User: The target is a DUF4123 domain-containing protein from Enterobacterales.

Target sequence: MNRLNKIDLPTDQKEASALIKEYLFGSVSLFMSEDVTVVRPEFGASCSTYAVIDAMYKPDISIFLDAYDTEWECLWKGESQEHFELFAPYIVKVTPDTQFSEWLLESGWGKEWGIYLRSYLPLSKLTHHLRKFNQIYNEIDERWVMFRYYAPVTVKTFIPFMSASDFAEFTDGITQIISEDPEQRRLLVI

Starting minibinder: VKVELLRVVKVTDDDDGEDGKEVLFKVTNDDGEVYYVAGELPSNAKESDVQELIDELKEIFENL

A model of the two together, with the target as the first chain:
């Protein structure tokens, strides 16, 4: 079972940009059921877009997040945040048609700074959820290791193949995971 | 027993390349314990097929 959907980008840059924005900011559909509690849109509500940017690949990202006055959080807390914030992942709410969103897509697209998430959750709830997954247990080495879910390579090679229960738990509250795949000129969607 | 539909995931079978749907659920029993489970449906599945999975999950977890 492969959960990874590959979306080829057109050669025309205007068409490619339009397709990218459709995935990042367009509608996301859910099934409805009378006996099911789902995170569903209120009438008129939209699915938000978040970027998770790895400071290891964009070291000055927090400066830009402050300068554009964005809604953001560092995904590491406590000692990890205090000692390693220059290497931490940062999550930011991306609003379409803002100076920040235009800068992010113009400057960042193709550089694999991180990934994008679609979610109906507010930033604080999504951050709380993601922080639970910063480490996972490696049974072979019998130790906790960093889970870099925000790395494009992890989206391509690990997340699509997780067990059903682990995947459902990780993606609880996340309606889509979107990563660039610039060498193949495509989007990856889970 | 509470069954929440989390999302429907488009999937491809590695063996035959046919498209399908993976349906993800969060099940909370009356003691507040949470279980994450999934079902598989064909690509043309409808909401009624998802409801059948929900009903089955409710019965399974009510008998635990």
């Amino acid at each position: 079972m492969n959960r990874l959907n590959k979306i080829d980008l057109p050669t025309d840059q205007k068409e490619a940009s339009a397709l990218i924005k459709e995935y990042l900011f367009g509608s996301v559909s859910l099934f409805m059921s009378e006996d099911v509690t789902v995170v569903r849109p209120e009438f008129g509500a939209s699915c938000s877009t978040y970027a998770v940017i790895d400071a290891m690949y964009k070291p000055d990202i927090s400066i830009f997040l402050d300068a554009y006055d964005t809604e953001w959080e560092c995904l590491w807390k406590g000692e990890s945040q205090e000692h390693f914030e220059l290497f931490a992942p940062y999550i930011v709410k991306v609003t379409p048609d803002t100076q920040f969103s235009e800068w992010l897509l113009e400057s960042g697209w193709g550089k694999e700074w991180g990934i994008y998430l679609r979610s109906y959750l507010p930033l604080s709830k999504l951050t709380h959820h993601l922080r639970k997954f910063n480490q996972i247990y490696n049974e072979i080495d019998e130790r906790w290791v960093m889970f870099r879910y925000y790395a494009p390579v992890t989206v391509k090679t690990f997340i699509p193949f997780m067990s059903a229960s682990d995947f459902a738990e990780f993606t609880d509250g996340i309606t889509q995971i979107i990563s660039e795949d610039p060498e193949q000129r495509r989007l990856l969607v889970i | 027993v509470k069954v929440e539909l989390l999302r429907v995931v488009k999937v491809t079978d590695d063996d035959d390349g046919e498209d399908g749907k993976e349906v993800l659920f969060k099940v909370t029993n009356d003691d507040g314990e949470v279980y994450y489970v999934a079902g598989e449906l064909p690509s043309n599945a409808k909401e009624s097929d998802v409801q059948e999975l929900i009903d089955e999950l409710k019965e399974i977890f009510e008998n635990l």

All structures and binding outcomes here are predicted from models of the complex, not measured.

The first candidate changes binder strand residues Val9 to Ile and Leu24 to Tyr. Val9 rests against the target's Arg3, and Leu24 against its Phe167 and Ala168. Is this tolerated without loss of affinity?

Model: No, predicted affinity falls sharply, so the starting design remains the baseline. Ile9 adds the target's Phe167, while Tyr24 adds its Ala164 and a hydrogen bond to Arg3. These gains don't explain the loss, though the larger side chains may fit poorly.

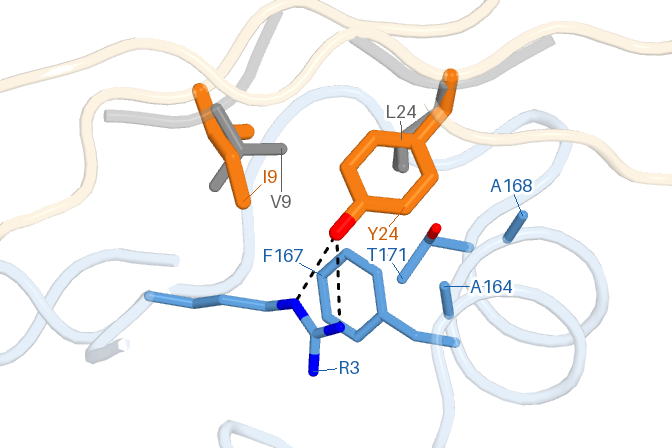
Leu24 to Tyr and Val9 to Ile near target Arg3, Phe167 and Ala168, with old side chains gray, new ones orange and target residues blue. Throughout, dashed lines are the polar contacts of just the one model drawn; the text follows the consensus of the predictions, so the two can differ.

User: Next come Glu4 to Gln, Glu40 to Lys and Gln51 to Met. Only Glu40, in strand three, has a steady partner, the target's Met1. Is the effect positive, negative or null?

Model: Negative, in the prediction. Lys40 only grazes Met1, and the other two still make no lasting contact. That lost packing may contribute.

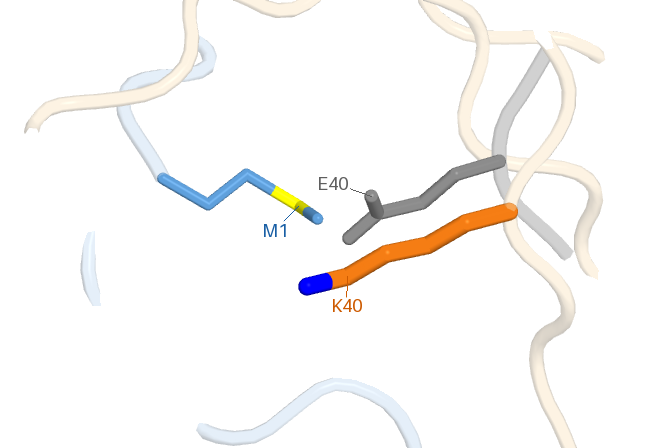
Glu40 to Lys beside target Met1.

User: Consider Leu5 to Phe and Gln51 to Leu. Leu5, in strand one, lies against the target's Phe31, while Gln51, in the helix, has no steady partner. Is this a downgrade?

Model: No, a predicted upgrade, and it becomes the baseline. Phe5 meets the target's Met32 and Val36, and Leu51 also reaches Met32. Together they probably cover this hydrophobic patch better.

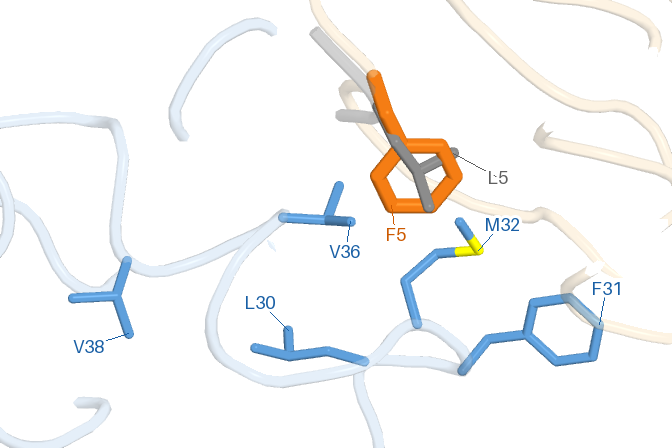
Leu5 to Phe near target Phe31, Met32 and Val36.

User: What is the expected effect of Glu4 to Asn, Glu22 to Asp and Tyr36 to Arg? Glu4 brushes the target's Arg40, and Glu22, in strand two, contacts its Met1 and forms a salt bridge with Arg3. Tyr36, in strand three, covers the target's Ser165, Ala168, Glu169 and Asp172, hydrogen bonding to the last.

Model: Binding is expected to diminish greatly, and no reliable complex emerges. The shorter Asp22 may struggle to reach Arg3, and Arg36 lacks a ring to lay over that helical surface.

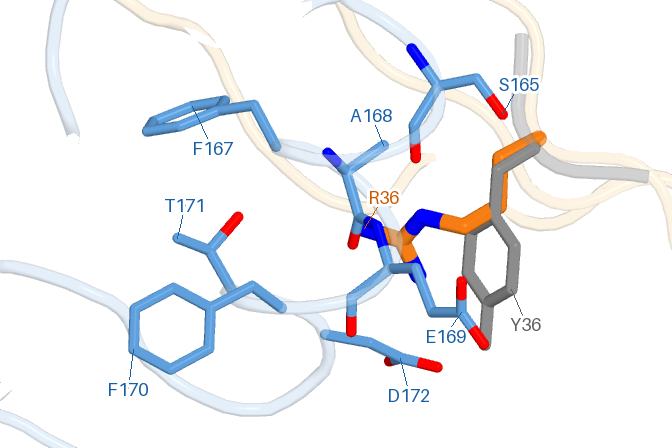
Tyr36 to Arg, overlaid on the baseline pose, near target Ala168, Glu169 and Asp172.

User: Does Val9 to Ile with Glu47 to Gln gain or lose affinity? Val9 now touches the target's Arg3 and Phe167. Glu47, in the helix, touches its Met32 and hydrogen bonds to Ser33.

Model: It loses predicted affinity. Ile9 keeps the same partners, but Gln47 trades its contacts for the target's Val36, and the binder's Phe5 leaves Met32. The lost hydrogen bonding may matter.

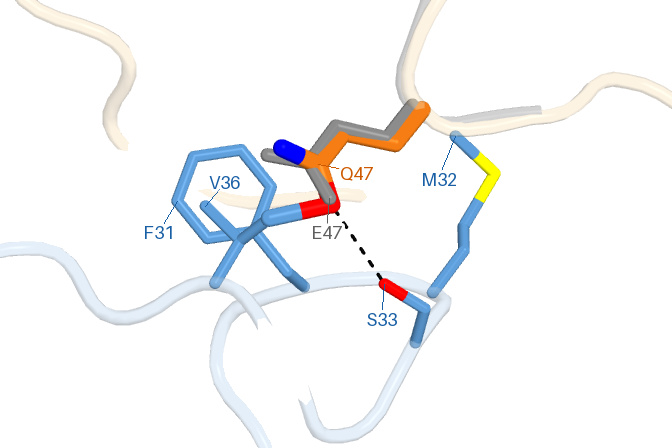
Glu47 to Gln near target Met32, Ser33 and Val36.

User: Are the strand mutations Leu6 to Tyr, Lys26 to Arg and Ala38 to Pro tolerated? Leu6 skims the target's Arg40, Ala168 and Asp172, Lys26 forms a salt bridge with Asp172, and Ala38 grazes its Ala164.

Model: No, predicted affinity drops steeply, with no dependable pose. Proline removes a backbone hydrogen bond donor and may disrupt the binder's sheet, though the bulkier Tyr6 and Arg26 could also contribute.

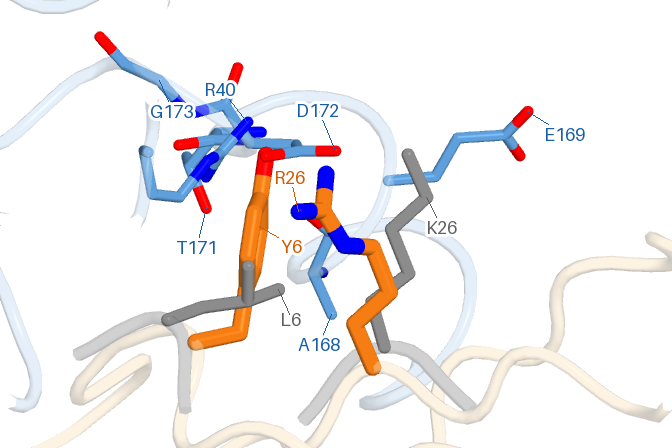
Leu6 to Tyr and Lys26 to Arg, overlaid on the baseline pose, near target Arg40, Ala168 and Asp172.

User: Take Tyr36 to Gln and Glu47 to Phe. Tyr36 spans the target's Ser165 to Asp172, and Glu47 engages its Met32 and Ser33. Is the effect positive, negative or null?

Model: Strongly negative, as modelled. Gln36 keeps the target's Ala168 and Glu169 but loses Ser165 and Asp172, while Phe47 moves to its Phe31, Val39 and Arg40. The binder's Lys26 also loses its salt bridge, so releasing Asp172 is a plausible cost.

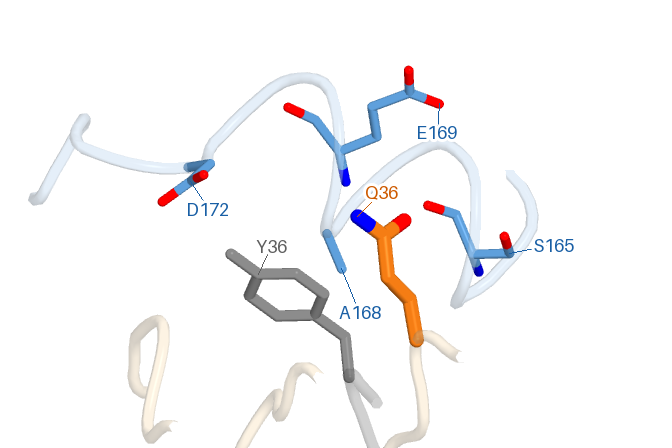
Tyr36 to Gln near target Ser165, Glu169 and Asp172.

User: Would Arg7 to Asn with Lys46 to Thr be a downgrade? Arg7, in strand one, hydrogen bonds to the backbone of the target's Thr175 and Ile190. Lys46, in a loop, just brushes its Phe31.

Model: No, a predicted upgrade, and both carry forward. Asn7 bonds to the backbone of the target's Ile174 and Thr175 and nestles against Thr175, while Thr46 remains peripheral. The binder's Phe5 leaves Met32 for the target's Leu30, Val39 and Arg40. A compact amide may let the strand settle closer.

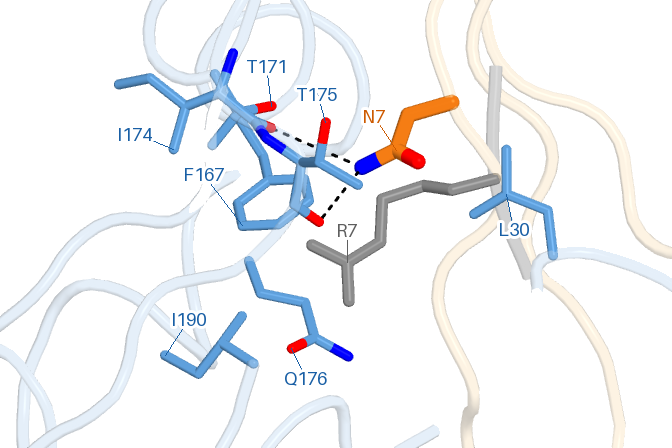
Arg7 to Asn near target Ile174, Thr175 and Ile190.

User: What should I expect from Glu47 to Gln and Leu51 to Gln? Glu47 now lies against the target's Phe31, Val36 and Val39, and Leu51 against Val39.

Model: Much weaker predicted binding. The pose shifts, neither glutamine holds a contact, and the binder's Phe5 loses the target's Val39 and Phe43. A polar residue at 51 probably suits this greasy surface poorly.

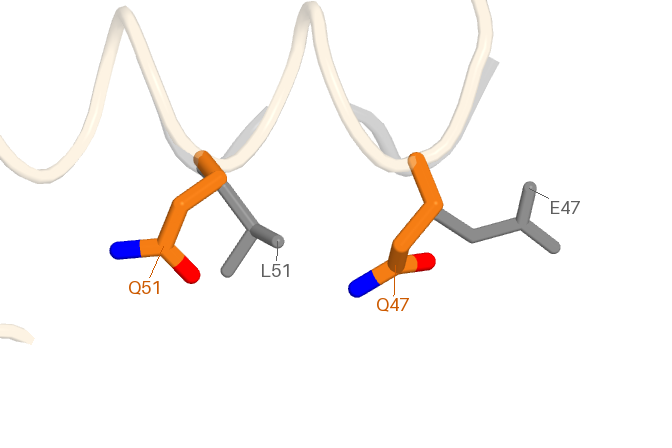
Glu47 to Gln and Leu51 to Gln, with the old binder overlaid on the new pose and no target residue close enough to draw.

User: Does Phe5 to Leu with Tyr36 to Phe gain or lose affinity? Phe5 sits among the target's Leu30, Val39, Arg40 and Phe43, and Tyr36 hydrogen bonds to its Asp172.

Model: It loses affinity in the model. Leu5 contacts only the target's Phe31. Phe36 preserves the ring's packing but has no hydroxyl for Asp172. Either loss could be responsible.

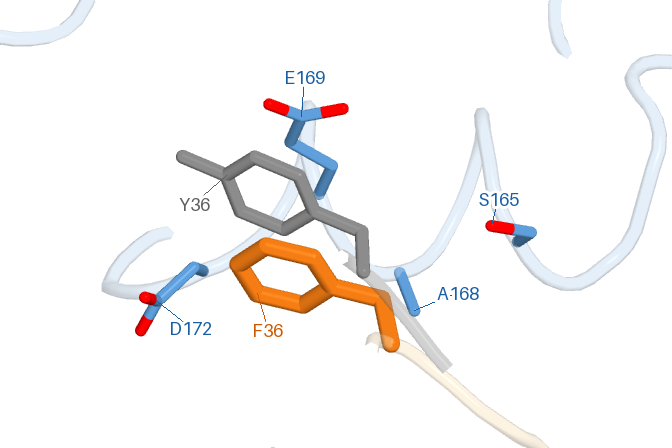
Tyr36 to Phe near target Ala168, Glu169 and Asp172.

User: Is Tyr36 to Phe tolerated alongside Glu47 to Leu? Tyr36 bonds to the target's Asp172, and Glu47 touches its Phe31, Val36 and Val39.

Model: No, the predicted loss is large, and the binder has no trustworthy placement. The missing hydroxyl may matter again, and leucine's own effect can't be separated.

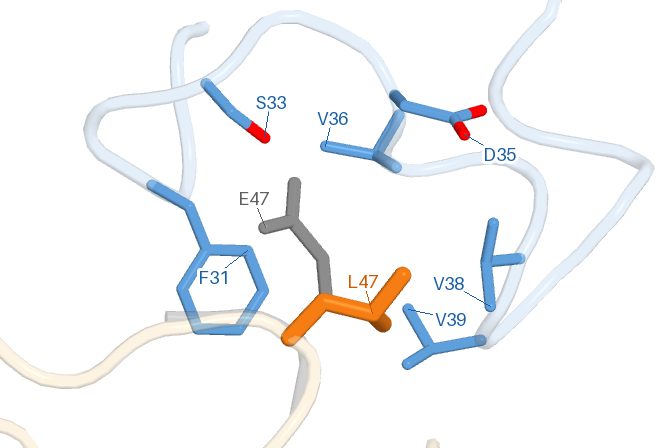
Glu47 to Leu, overlaid on the baseline pose, near target Phe31, Val36 and Val39.

User: Now Val8 to Ser and Ala38 to Val. Val8, in strand one, leans on the target's Phe31, and Ala38 hardly reaches its Ala164. Positive, negative or null?

Model: The prediction is strongly negative. Ser8 contacts the target's Met32 instead, Val38 presses on Ala164, and the binder's Phe5 loses Val39 and Phe43. Serine likely gives Phe31 too little hydrophobic cover, or Val38 may crowd the fit.

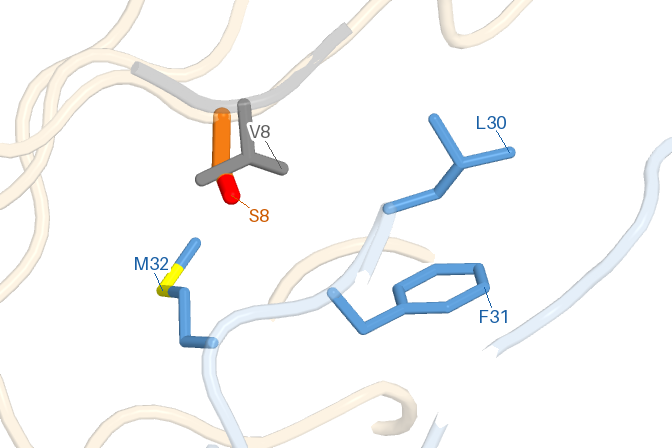
Val8 to Ser near target Leu30, Phe31 and Met32.

User: Is Glu22 to Arg with Glu47 to Gln a downgrade? Glu22 pairs with the target's Arg3, and Glu47 rests on its Phe31, Val36 and Val39.

Model: Yes, a severe predicted downgrade, with no convincing complex. Arg22 would swap a salt bridge for likely repulsion, and Gln47 has also featured in earlier losses.

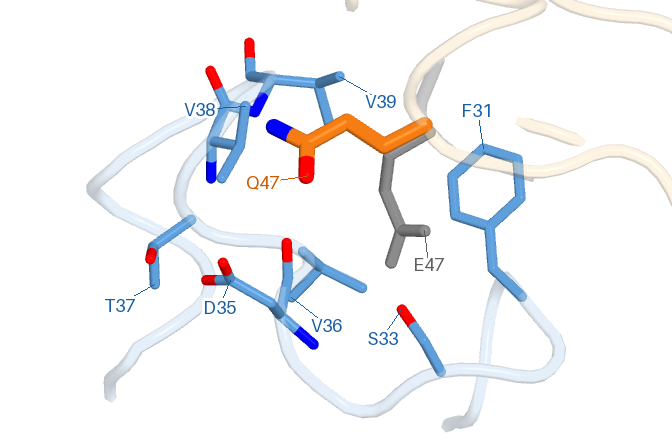
Glu47 to Gln, overlaid on the baseline pose, near target Phe31, Val36 and Val39.

User: What is the expected effect of Tyr36 to Thr and Thr46 to Ile? Tyr36 reaches from the target's Ser165 to Asp172, while Thr46 grazes its Phe31.

Model: Binding is expected to fall greatly. Thr36 retains only Ser165, Ile46 finds the target's Met32, and the binder's Phe5 loses Leu30 and Phe43. Threonine seems too short to replace the ring.

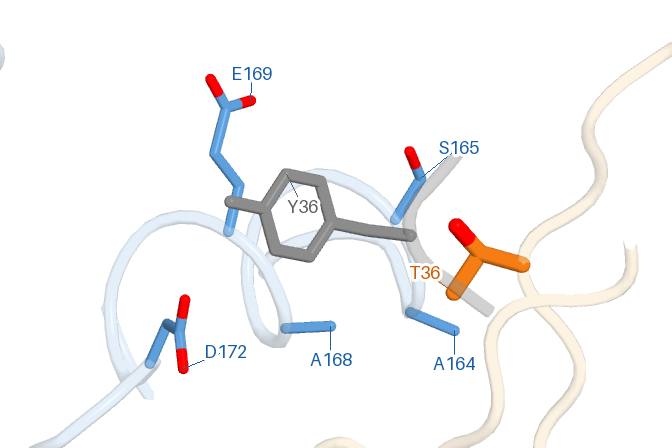
Tyr36 to Thr near target Ser165, Ala168 and Asp172.

User: Does Leu6 to Tyr with Glu47 to Arg gain or lose affinity? Leu6 touches the target's Asp172, and Glu47 its Phe31, Val36 and Val39.

Model: It loses much of its predicted affinity and gives no reliable pose. Both replacements are larger, so crowding is plausible.

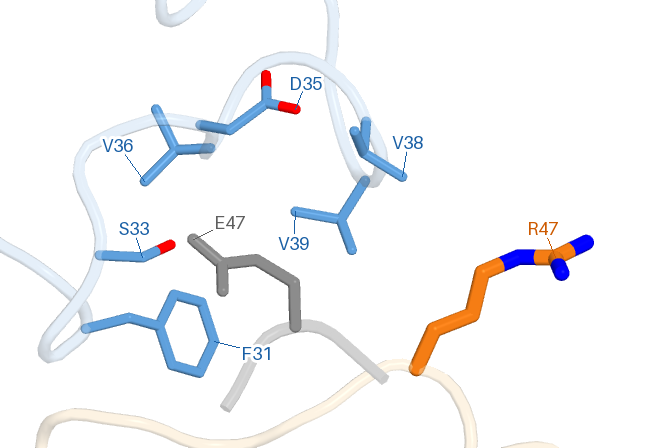
Glu47 to Arg, overlaid on the baseline pose, near target Phe31, Val36 and Val39.

User: Are Asp16 to Thr, Ser43 to Ala and Glu47 to Val tolerated? The first two sit in loops without steady target contacts, and Glu47 meets the target's Phe31, Val36 and Val39.

Model: Yes, predicted affinity even improves, making this the baseline. Thr16 and Ala43 stay uninvolved. Val47 contacts the target's Phe31, Glu34 and Val36, with a backbone hydrogen bond to Glu34. A small, uncharged side chain may fit better beside that acidic residue, though the loop mutations could contribute.

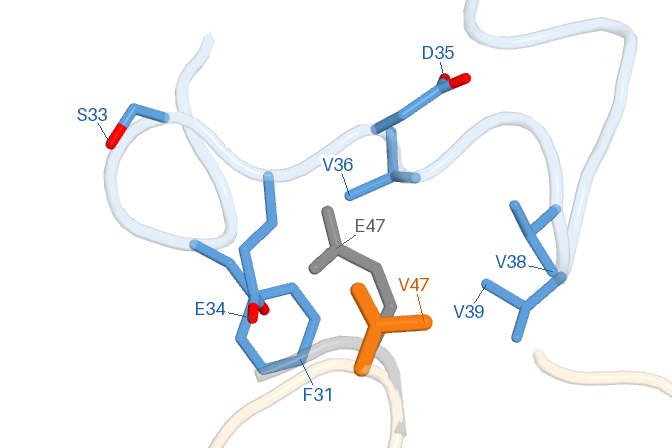
Glu47 to Val near target Phe31, Glu34 and Val36.

User: Consider Lys26 to Asn and Thr46 to Arg. Lys26 pairs with the target's Asp172, and Thr46 now rests on its Glu34. Positive, negative or null?

Model: Strongly negative in the prediction, with no dependable complex. Asparagine cannot form the salt bridge, and any attraction between Arg46 and Glu34 apparently fails to compensate.

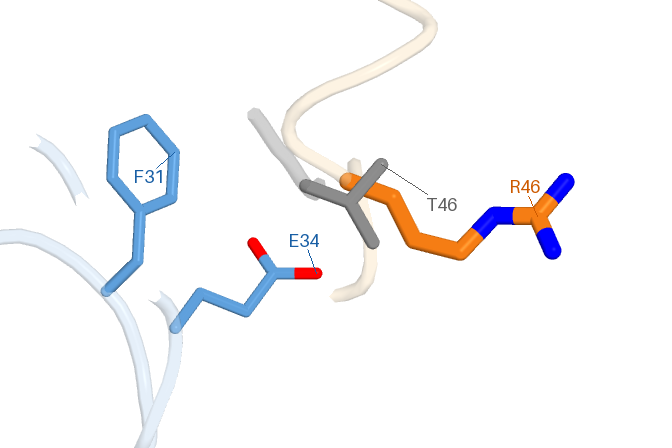
Thr46 to Arg, overlaid on the baseline pose, near target Phe31 and Glu34.

User: Would Phe5 to Leu, Asn7 to Asp and Tyr36 to Phe be a downgrade? Phe5 sits among the target's Leu30, Val39, Arg40 and Phe43, Asn7 bonds to its Thr175 backbone, and Tyr36 to its Asp172.

Model: Yes, a large predicted downgrade, without a credible pose. The mutations at 5 and 36 already fared worse together, and Asp7 may add to that because it cannot donate a hydrogen bond to a backbone carbonyl.

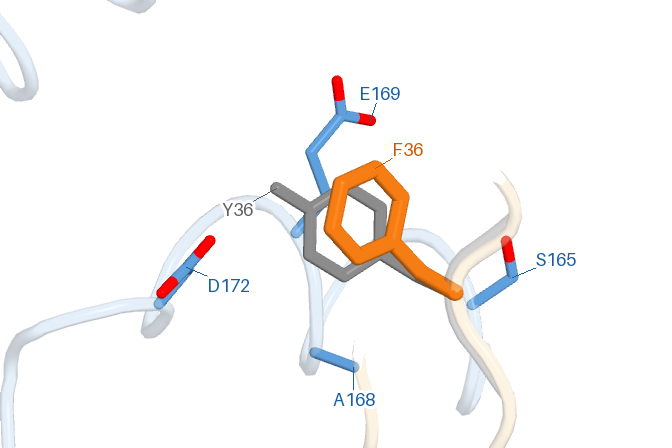
Tyr36 to Phe, overlaid on the baseline pose, near target Ser165, Ala168 and Asp172.

User: Which design comes out best?

Model: The one carrying Leu5 to Phe, Arg7 to Asn, Asp16 to Thr, Ser43 to Ala, Lys46 to Thr, Glu47 to Val and Gln51 to Leu. It is predicted to bind far better than the start, with a confidently modelled interface.

Its sequence: VKVEFLNVVKVTDDDTGEDGKEVLFKVTNDDGEVYYVAGELPANATVSDVLELIDELKEIFENL

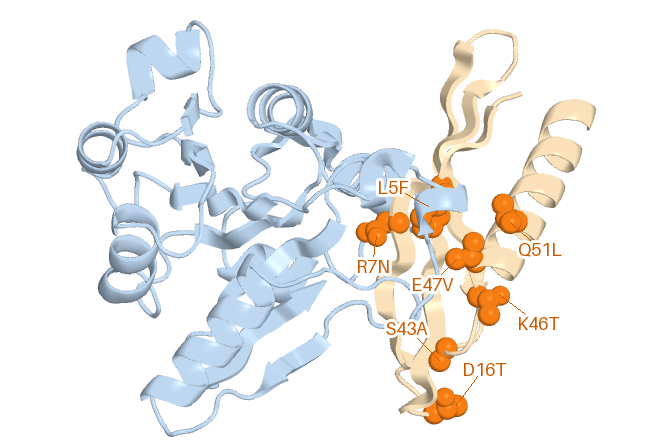
The whole final complex, with the target pale blue, the binder pale orange and side chains that differ from the start as orange spheres.

User: What does this target want from a binder?

Model: Mutations always came in groups, so individual roles are inferred. The predictions favor hydrophobic cover for the target's Leu30, Phe31, Val36, Val39 and Phe43, supplied by an aromatic Phe5, compact Val8, Val47 and Val50, and Leu51.

At the target's Asp172, they favor the binder's Lys26 for its charge and Tyr36 for its ring and hydroxyl, with Leu24 nearby on Phe167 and Ala168. They also favor an acidic Glu22 facing the target's Arg3 and a small amide, Asn7, against its Thr175 backbone. The binder's Val9 through Thr12 run along the target's N-terminus, adding packing and backbone hydrogen bonds.

They disfavor replacing Tyr36, disturbing either salt bridge, putting polar residues at binder positions 8 or 51, and adding bulk at 6, 9, 24, 38 or 46. At 47, hydrophobicity alone is no guarantee, since candidates with leucine or phenylalanine fare far worse and only the one with valine improves.